Side-chain swaps in a minibinder against a Marinomonas TfoX domain protein

The target is a TfoX N-terminal domain-containing protein from an unclassified Marinomonas, and the sequence here may be just one domain of it. Its site is built mainly from strands and loops, with an aromatic, methionine-rich patch next to several basic side chains.

Target sequence: MKYETALVERIRSLLDSDFEMQEKEMFGGYCFLLNRHMCIGVIGNSLLTRIGPDHYSKSLAQNYVKQFDYAGRPMADVVCVEAELIETNEELESWLEKGLSFVKSLPEKGAPSEKVA

The starting binder is a helical protein of 83 residues: SYLRFLEAVQRQFRRLKRILKNAKNPTEEQYRLLYKSEMLLYQAEEMQAETPEEEEEAEKLIRKARKVLNKLMKMFGIKDENQ

The two are predicted to dock like this:
């Protein structure tokens, strides 16, 4: 799998904020991580956003939103939104904000050099 | 513990990722298997399991990832002599 670099660049420009986000290729796509938590991703022309349990069921009620089920079971609290069906930057920003808001609420993961072992 | 198991399978994943990156004609199926294993390992890590029930679930994910990586190893003709 690959990812649309134009969509990645669009997301990066919209996330131009005070947050120190890590960027890396994951799952055959391109992901933005906050405090080592996956937050936003792009696989193909689909936006992945980790919106948390409060928004999950409501978001899935929308026609263009699906569970992210790449490994044979849905990834908790992550939705997959087809970018062609996001018509405005305002709507895109809304999806990004849901992901940022949820991940900011999560406990910080330890640095890789402080891993167990 | 499941954390040592996770680390061992993560090492296997990183090895196969490197091999696939350097392969001359990688197939879509090989990439699919690599990404599937990555997702399963990520889910297990993200759980940060503490209860016995959570640890058992994390171990299931890790075992699935190892199974996928073993299939990928066979496709490259690599014997799993480290296990």
């Amino acid at each position: 799998m690959k990812y649309e670099t134009a969509l990645v660049e669009r997301i990066r420009s919209l996330l131009d904020s005070d947050f120190e986000m890590q960027e890396k290729e994951m799952f055959g796509g391109y992901c933005f991580l906050l405090n080592r938590h996956m937050c936003i991703g792009v696989i193909g022309n689909s936006l992945l956003t980790r919106i948390g349990p409060d928004h999950y069921s409501k978001s899935l009620a929308q026609n263009y939103v699906k569970q992210f089920d790449y490994a044979g079971r849905p990834m908790a609290d992550v939705v997959c939104v087809e970018a062609e069906l996001i018509e405005t930057n305002e709507e895109l920003e809304s999806w990004l904000e849901k992901g940022l808001s949820f991940v900011k609420s999560l406990p910080e993961k330890g640095a890789p050099s402080e891993k167990v072992a | 513990s499941y954390l040592r198991f996770l680390e061992a399978v993560q090492r296997q994943f990183r090895r196969l990722k490197r091999i696939l990156k350097n392969a001359k004609n990688p197939t879509e199926e090989q990439y699919r298997l690599l990404y599937k294993s990555e997702m399963l390992l990520y889910q297990a890590e993200e759980m940060q399991a503490e209860t016995p029930e959570e640890e058992e679930e994390a171990e299931k994910l890790i075992r699935k990832a190892r199974k996928v990586l073993n299939k990928l190893m066979k496709m490259f003709g690599i014997k799993d002599e480290n296990q």

All the structures and outcomes below are computed predictions, judged at the interface, and none is measured.

The starting binder, which is the first lead, docks through helix 2. Its Y35, K36 and M39 lie against target loops around F27, Y70 and A71. Binder E38 and Y42 hydrogen-bond to the target backbone, while binder E45 and E46 form salt bridges.

The first design, Y42H + E57D, ranks worse than the start. Binder Y42 sits against target M26, F27 and M38 and hydrogen-bonds to the M38 backbone, whereas binder E57 has no stable contact. The variant has no reliable pose. Histidine may be too short to keep that bond, though the two swaps are not tested separately.

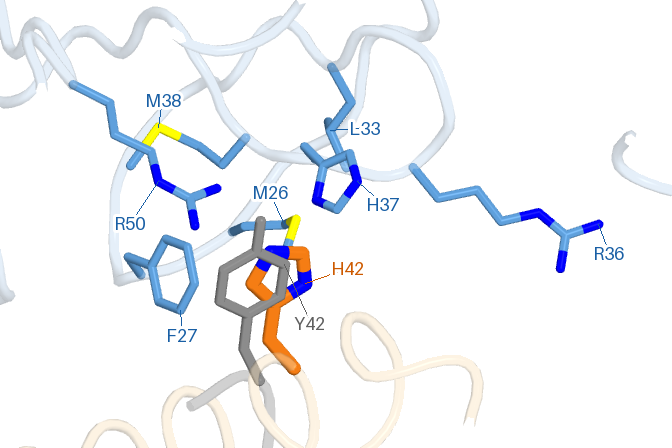
Y42H, with the old side chain in gray, the new one in orange and target residues including M26, F27 and M38 in blue. The close-ups each come from a single predicted structure, whose polar contacts are dashed; some don't hold up in repeat predictions, and the text doesn't count them.

With L3F + E38Y, predicted affinity decreases sharply. Binder L3 only grazes target V116, but E38 lies against target M26 and F27 and bonds to the F27 backbone. The new binder cannot be placed with confidence. Trading that carboxylate for a bulky ring looks the likelier cause.

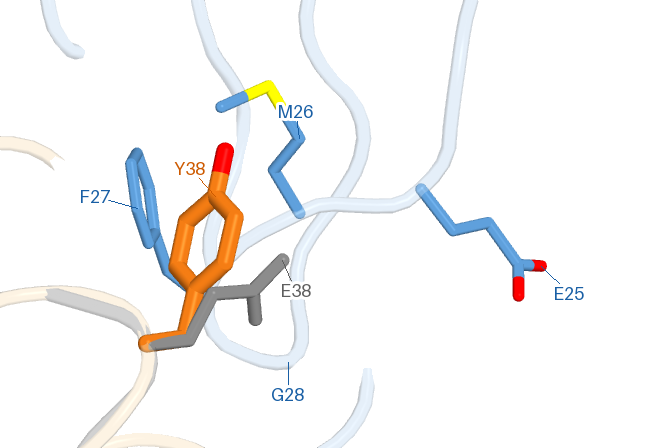
E38Y overlaid on the earlier pose, beside target E25, M26, F27 and G28.

L3A leaves the ranking about the same. Alanine gives up a glancing touch on target V116, which apparently contributes little, and the start remains the current lead.

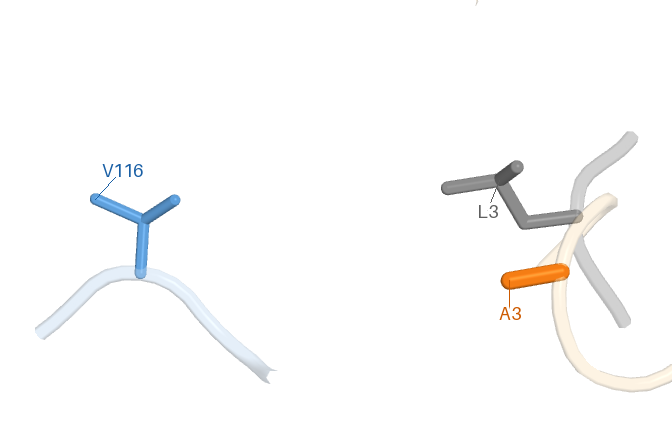
L3A beside target V116.

E7A + M39L is predicted to improve binding and becomes the current lead. Binder position 7 has no steady partner before or after. L39 keeps methionine's contacts with target F27, F68, Y70 and A71 but no longer reaches M75. A shorter hydrophobic side chain may fit this patch more comfortably, although alanine could also help by stabilizing helix 1.

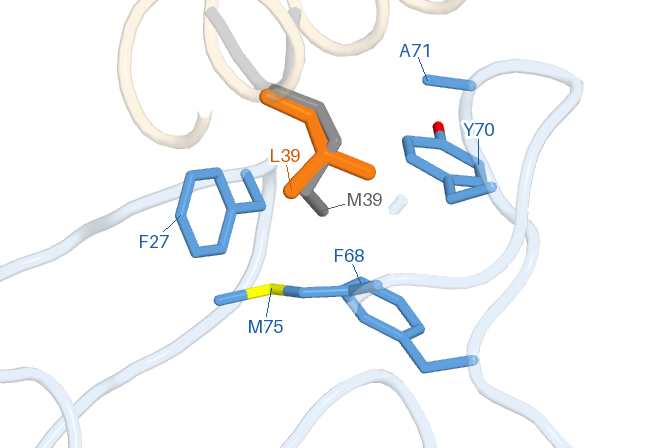
M39L among target F27, F68, Y70, A71 and M75.

E38N + E46A ranks far worse than the current lead, and no dependable pose emerges. Binder E46 hydrogen-bonds to target H37 and forms salt bridges with R50 and K109, none of which an alanine side chain can do. Asparagine may also fall short of the target F27 backbone, so either swap could be responsible.

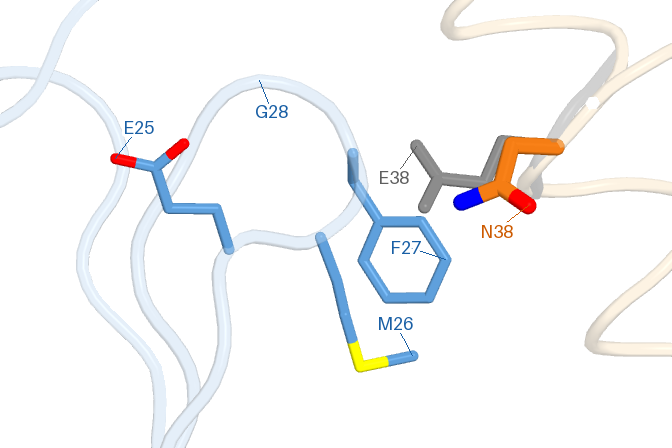
E38N overlaid on the earlier pose, near target M26 and F27.

R14I + E46Q is expected to hurt badly. Binder R14 has no stable target contact in the current lead, which points toward position 46. Glutamine has glutamate's size and can still hydrogen-bond, but it lacks the charge that complements target R50 and K109. With paired swaps and an uncertain pose, this remains an inference.

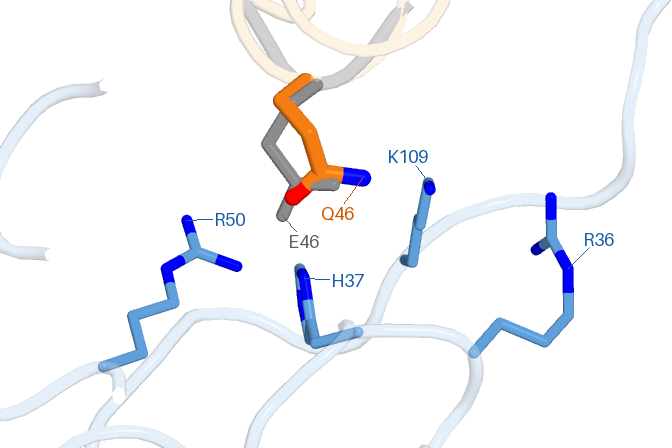
E46Q overlaid on the earlier pose, with target R36, H37, R50 and K109.

Predicted affinity increases with Q43M, and the swap is carried forward. Glutamine only brushes target R73, P74 and M75, while methionine settles against R73 and M75. Its flexible, nonpolar chain probably suits the target methionine and the arginine's aliphatic stem. Elsewhere, binder E45 gains a salt bridge to target K109, and binder Y35 loses contact with target Y70.

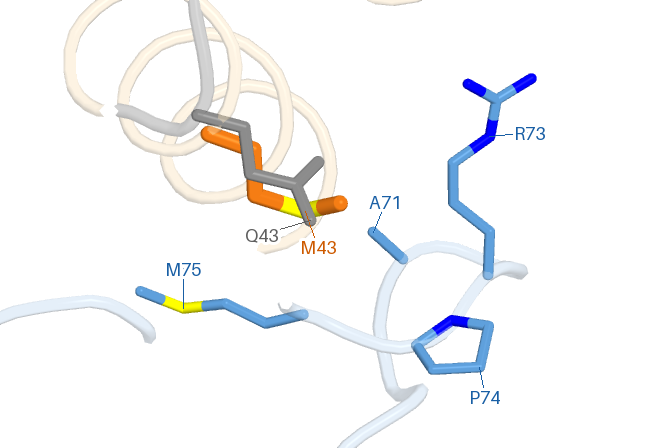
Q43M beside target A71, R73, P74 and M75.

Y31H makes no appreciable difference to predicted binding and is not kept. Although the position is on the binder's docking helix, neither ring makes lasting contact with the target.

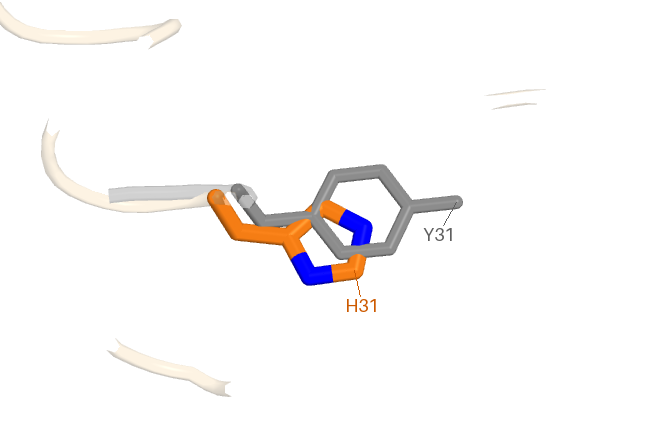
Y31H, with no target residue near enough to draw.

E38W + L39W is predicted to impair binding severely. In the current lead, both binder positions touch target F27, with E38 bonding to its backbone and L39 also meeting target F68, Y70 and A71. Two adjacent tryptophans probably overcrowd this area, but there is no trustworthy pose to confirm it.

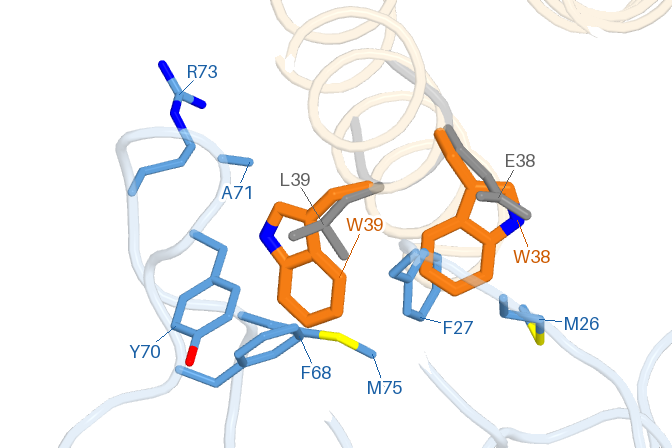
E38W + L39W overlaid on the earlier pose, with target residues including M26, F27, F68 and Y70.

L3A, now made on the current lead, again ranks about level and is left out. Here neither leucine nor alanine holds a target contact, so there is little to lose.

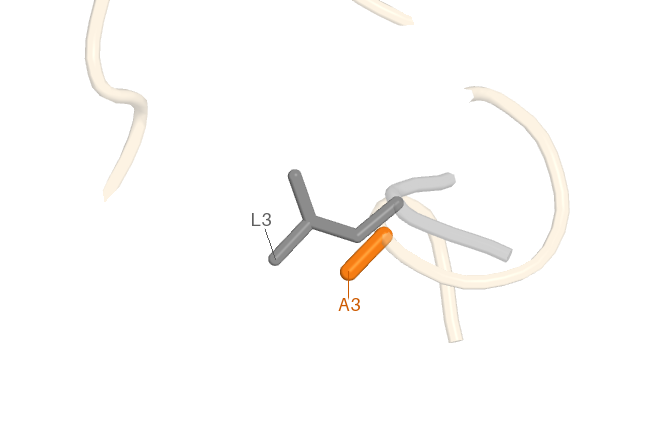
L3A, with no target residue within drawing range.

L39R alone brings a large decrease in predicted affinity. It replaces the leucine lying against target F27, F68, Y70 and A71, and the docking becomes uncertain. A long, charged side chain is presumably costly to bury among these largely nonpolar neighbors.

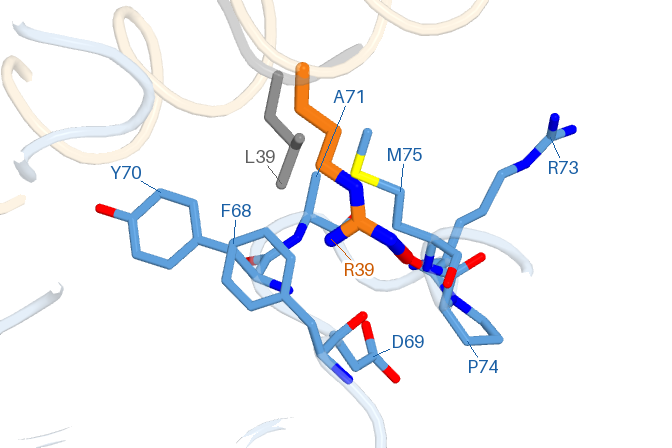
L39R near target F68, Y70, A71, R73 and M75.

L39F also ranks far worse. Phenylalanine keeps target F27, F68 and Y70 and trades A71 for R73 and M75. Meanwhile, binder L40 loses target A71 and binder M43 loses target M75. The ring seems to make its contacts at its neighbors' expense, suggesting that size matters here even for a hydrophobic residue.

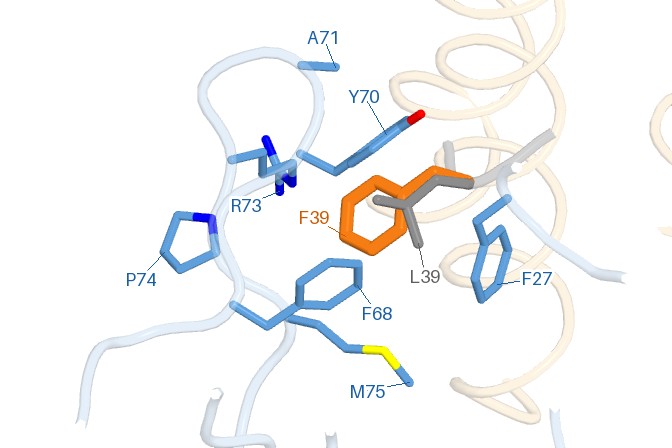
L39F among target F27, F68, Y70, R73 and M75.

L39M + K64Y is expected to hurt. Methionine regains target M75, but binder M43 comes away from target R73. On binder helix 3, tyrosine removes a positive charge close to that arginine, yet only skims it and target A71. Any relief from repulsion may be outweighed by the longer residue at 39, though the effects cannot be separated.

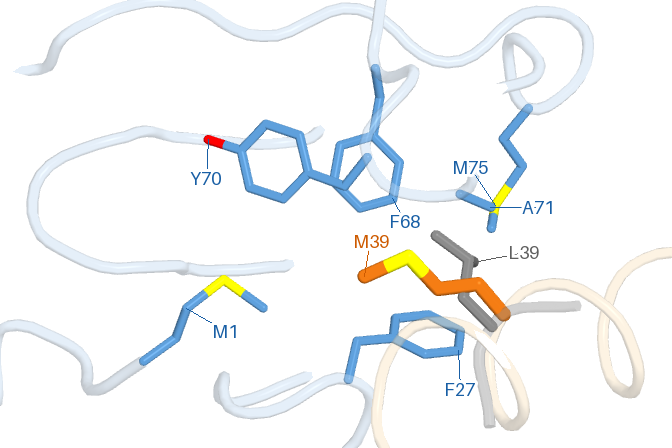
L39M with target M1, F27, F68, Y70, A71 and M75.

Q10E + L39S ranks better and takes over as the current lead. Binder Q10 has no steady partner, whereas E10 hydrogen-bonds to target S113, giving helix 1 a foothold. Serine still touches target F27, Y70 and A71 but lets go of F68. Binder Y35 recovers target Y70, and binder L61 loses its packing against target R73. The gain could come from the new bond, from a small residue letting helix 2 seat better, or from both.

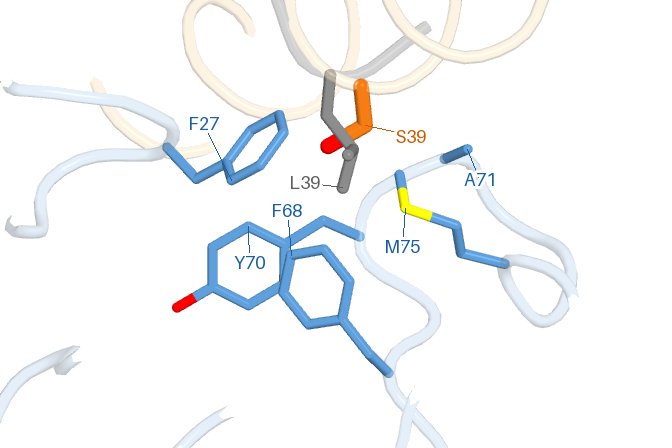
L39S among target F27, F68, Y70, A71 and M75.

For S39M + L61Q, predicted affinity decreases steeply. Methionine picks up target F68 and M75 while dropping A71, and glutamine loses leucine's faint touch on target R73. Binder M43 also parts from target M75, and the salt bridge from binder E57 to target R73 disappears. As with phenylalanine, a larger residue at 39 may displace its neighbors, although L61Q could share the blame.

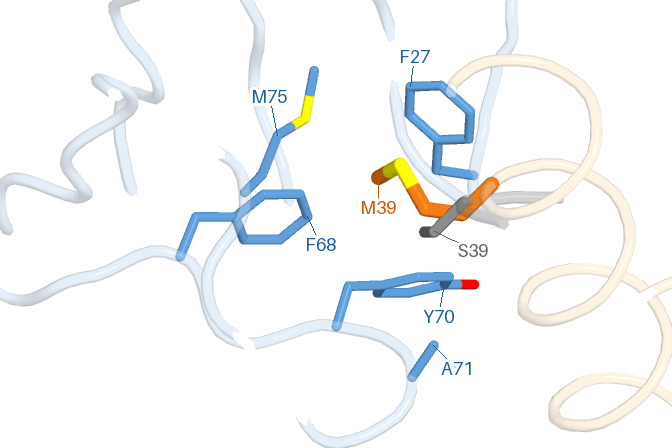
S39M beside target F27, F68, Y70, A71 and M75.

E46W is predicted to impair binding greatly. The glutamate's links to target H37, R50 and K109 are lost, and the binder adopts a different pose. There the tryptophan lies against target residues including M26, Y30, I43 and L48 and bonds to the F27 backbone. That packing apparently cannot make up for the original arrangement.

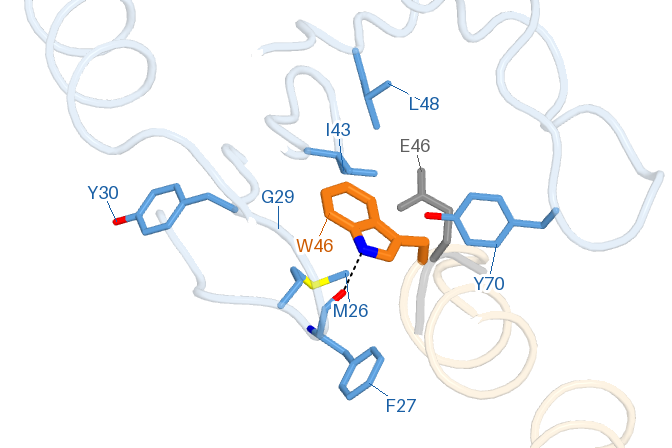
E46W with the old binder overlaid on the new pose, near target M26, F27, Y30, I43 and L48.

The best design overall carries E7A + Q10E + M39S + Q43M. It ranks far better than the start, and its interface is predicted with confidence.

Final sequence: SYLRFLAAVERQFRRLKRILKNAKNPTEEQYRLLYKSESLLYMAEEMQAETPEEEEEAEKLIRKARKVLNKLMKMFGIKDENQ

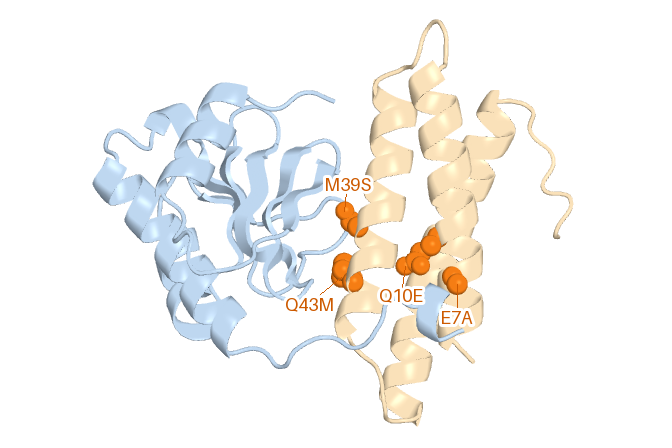
The final complex, with the target in pale blue, the binder in pale orange and side chains changed from the start as orange spheres.

For this target, the predictions favor an interface carried by binder helix 2. They favor keeping E38 and Y42, which combine packing around target M26 and F27 with backbone hydrogen bonds, although both are changed only in paired swaps. Binder Y35 adds aromatic packing, and E45 and E46 supply negative charge toward target R36, R50 and K109. Every design that replaces E46 ranks far worse.

Methionine is favored over glutamine at binder position 43, against target R73 and M75. Binder position 39 does best with serine or leucine, each introduced alongside a helix 1 swap. At the edges of the final model, binder E10, R14 and E57 meet target S113, E114 and R73 respectively, while L3A and Y31H hardly matter. The predictions argue against large aromatics at binder 38 or 39, arginine at 39, loss of the charge at 46, and bulk that gains contacts by costing its neighbors theirs.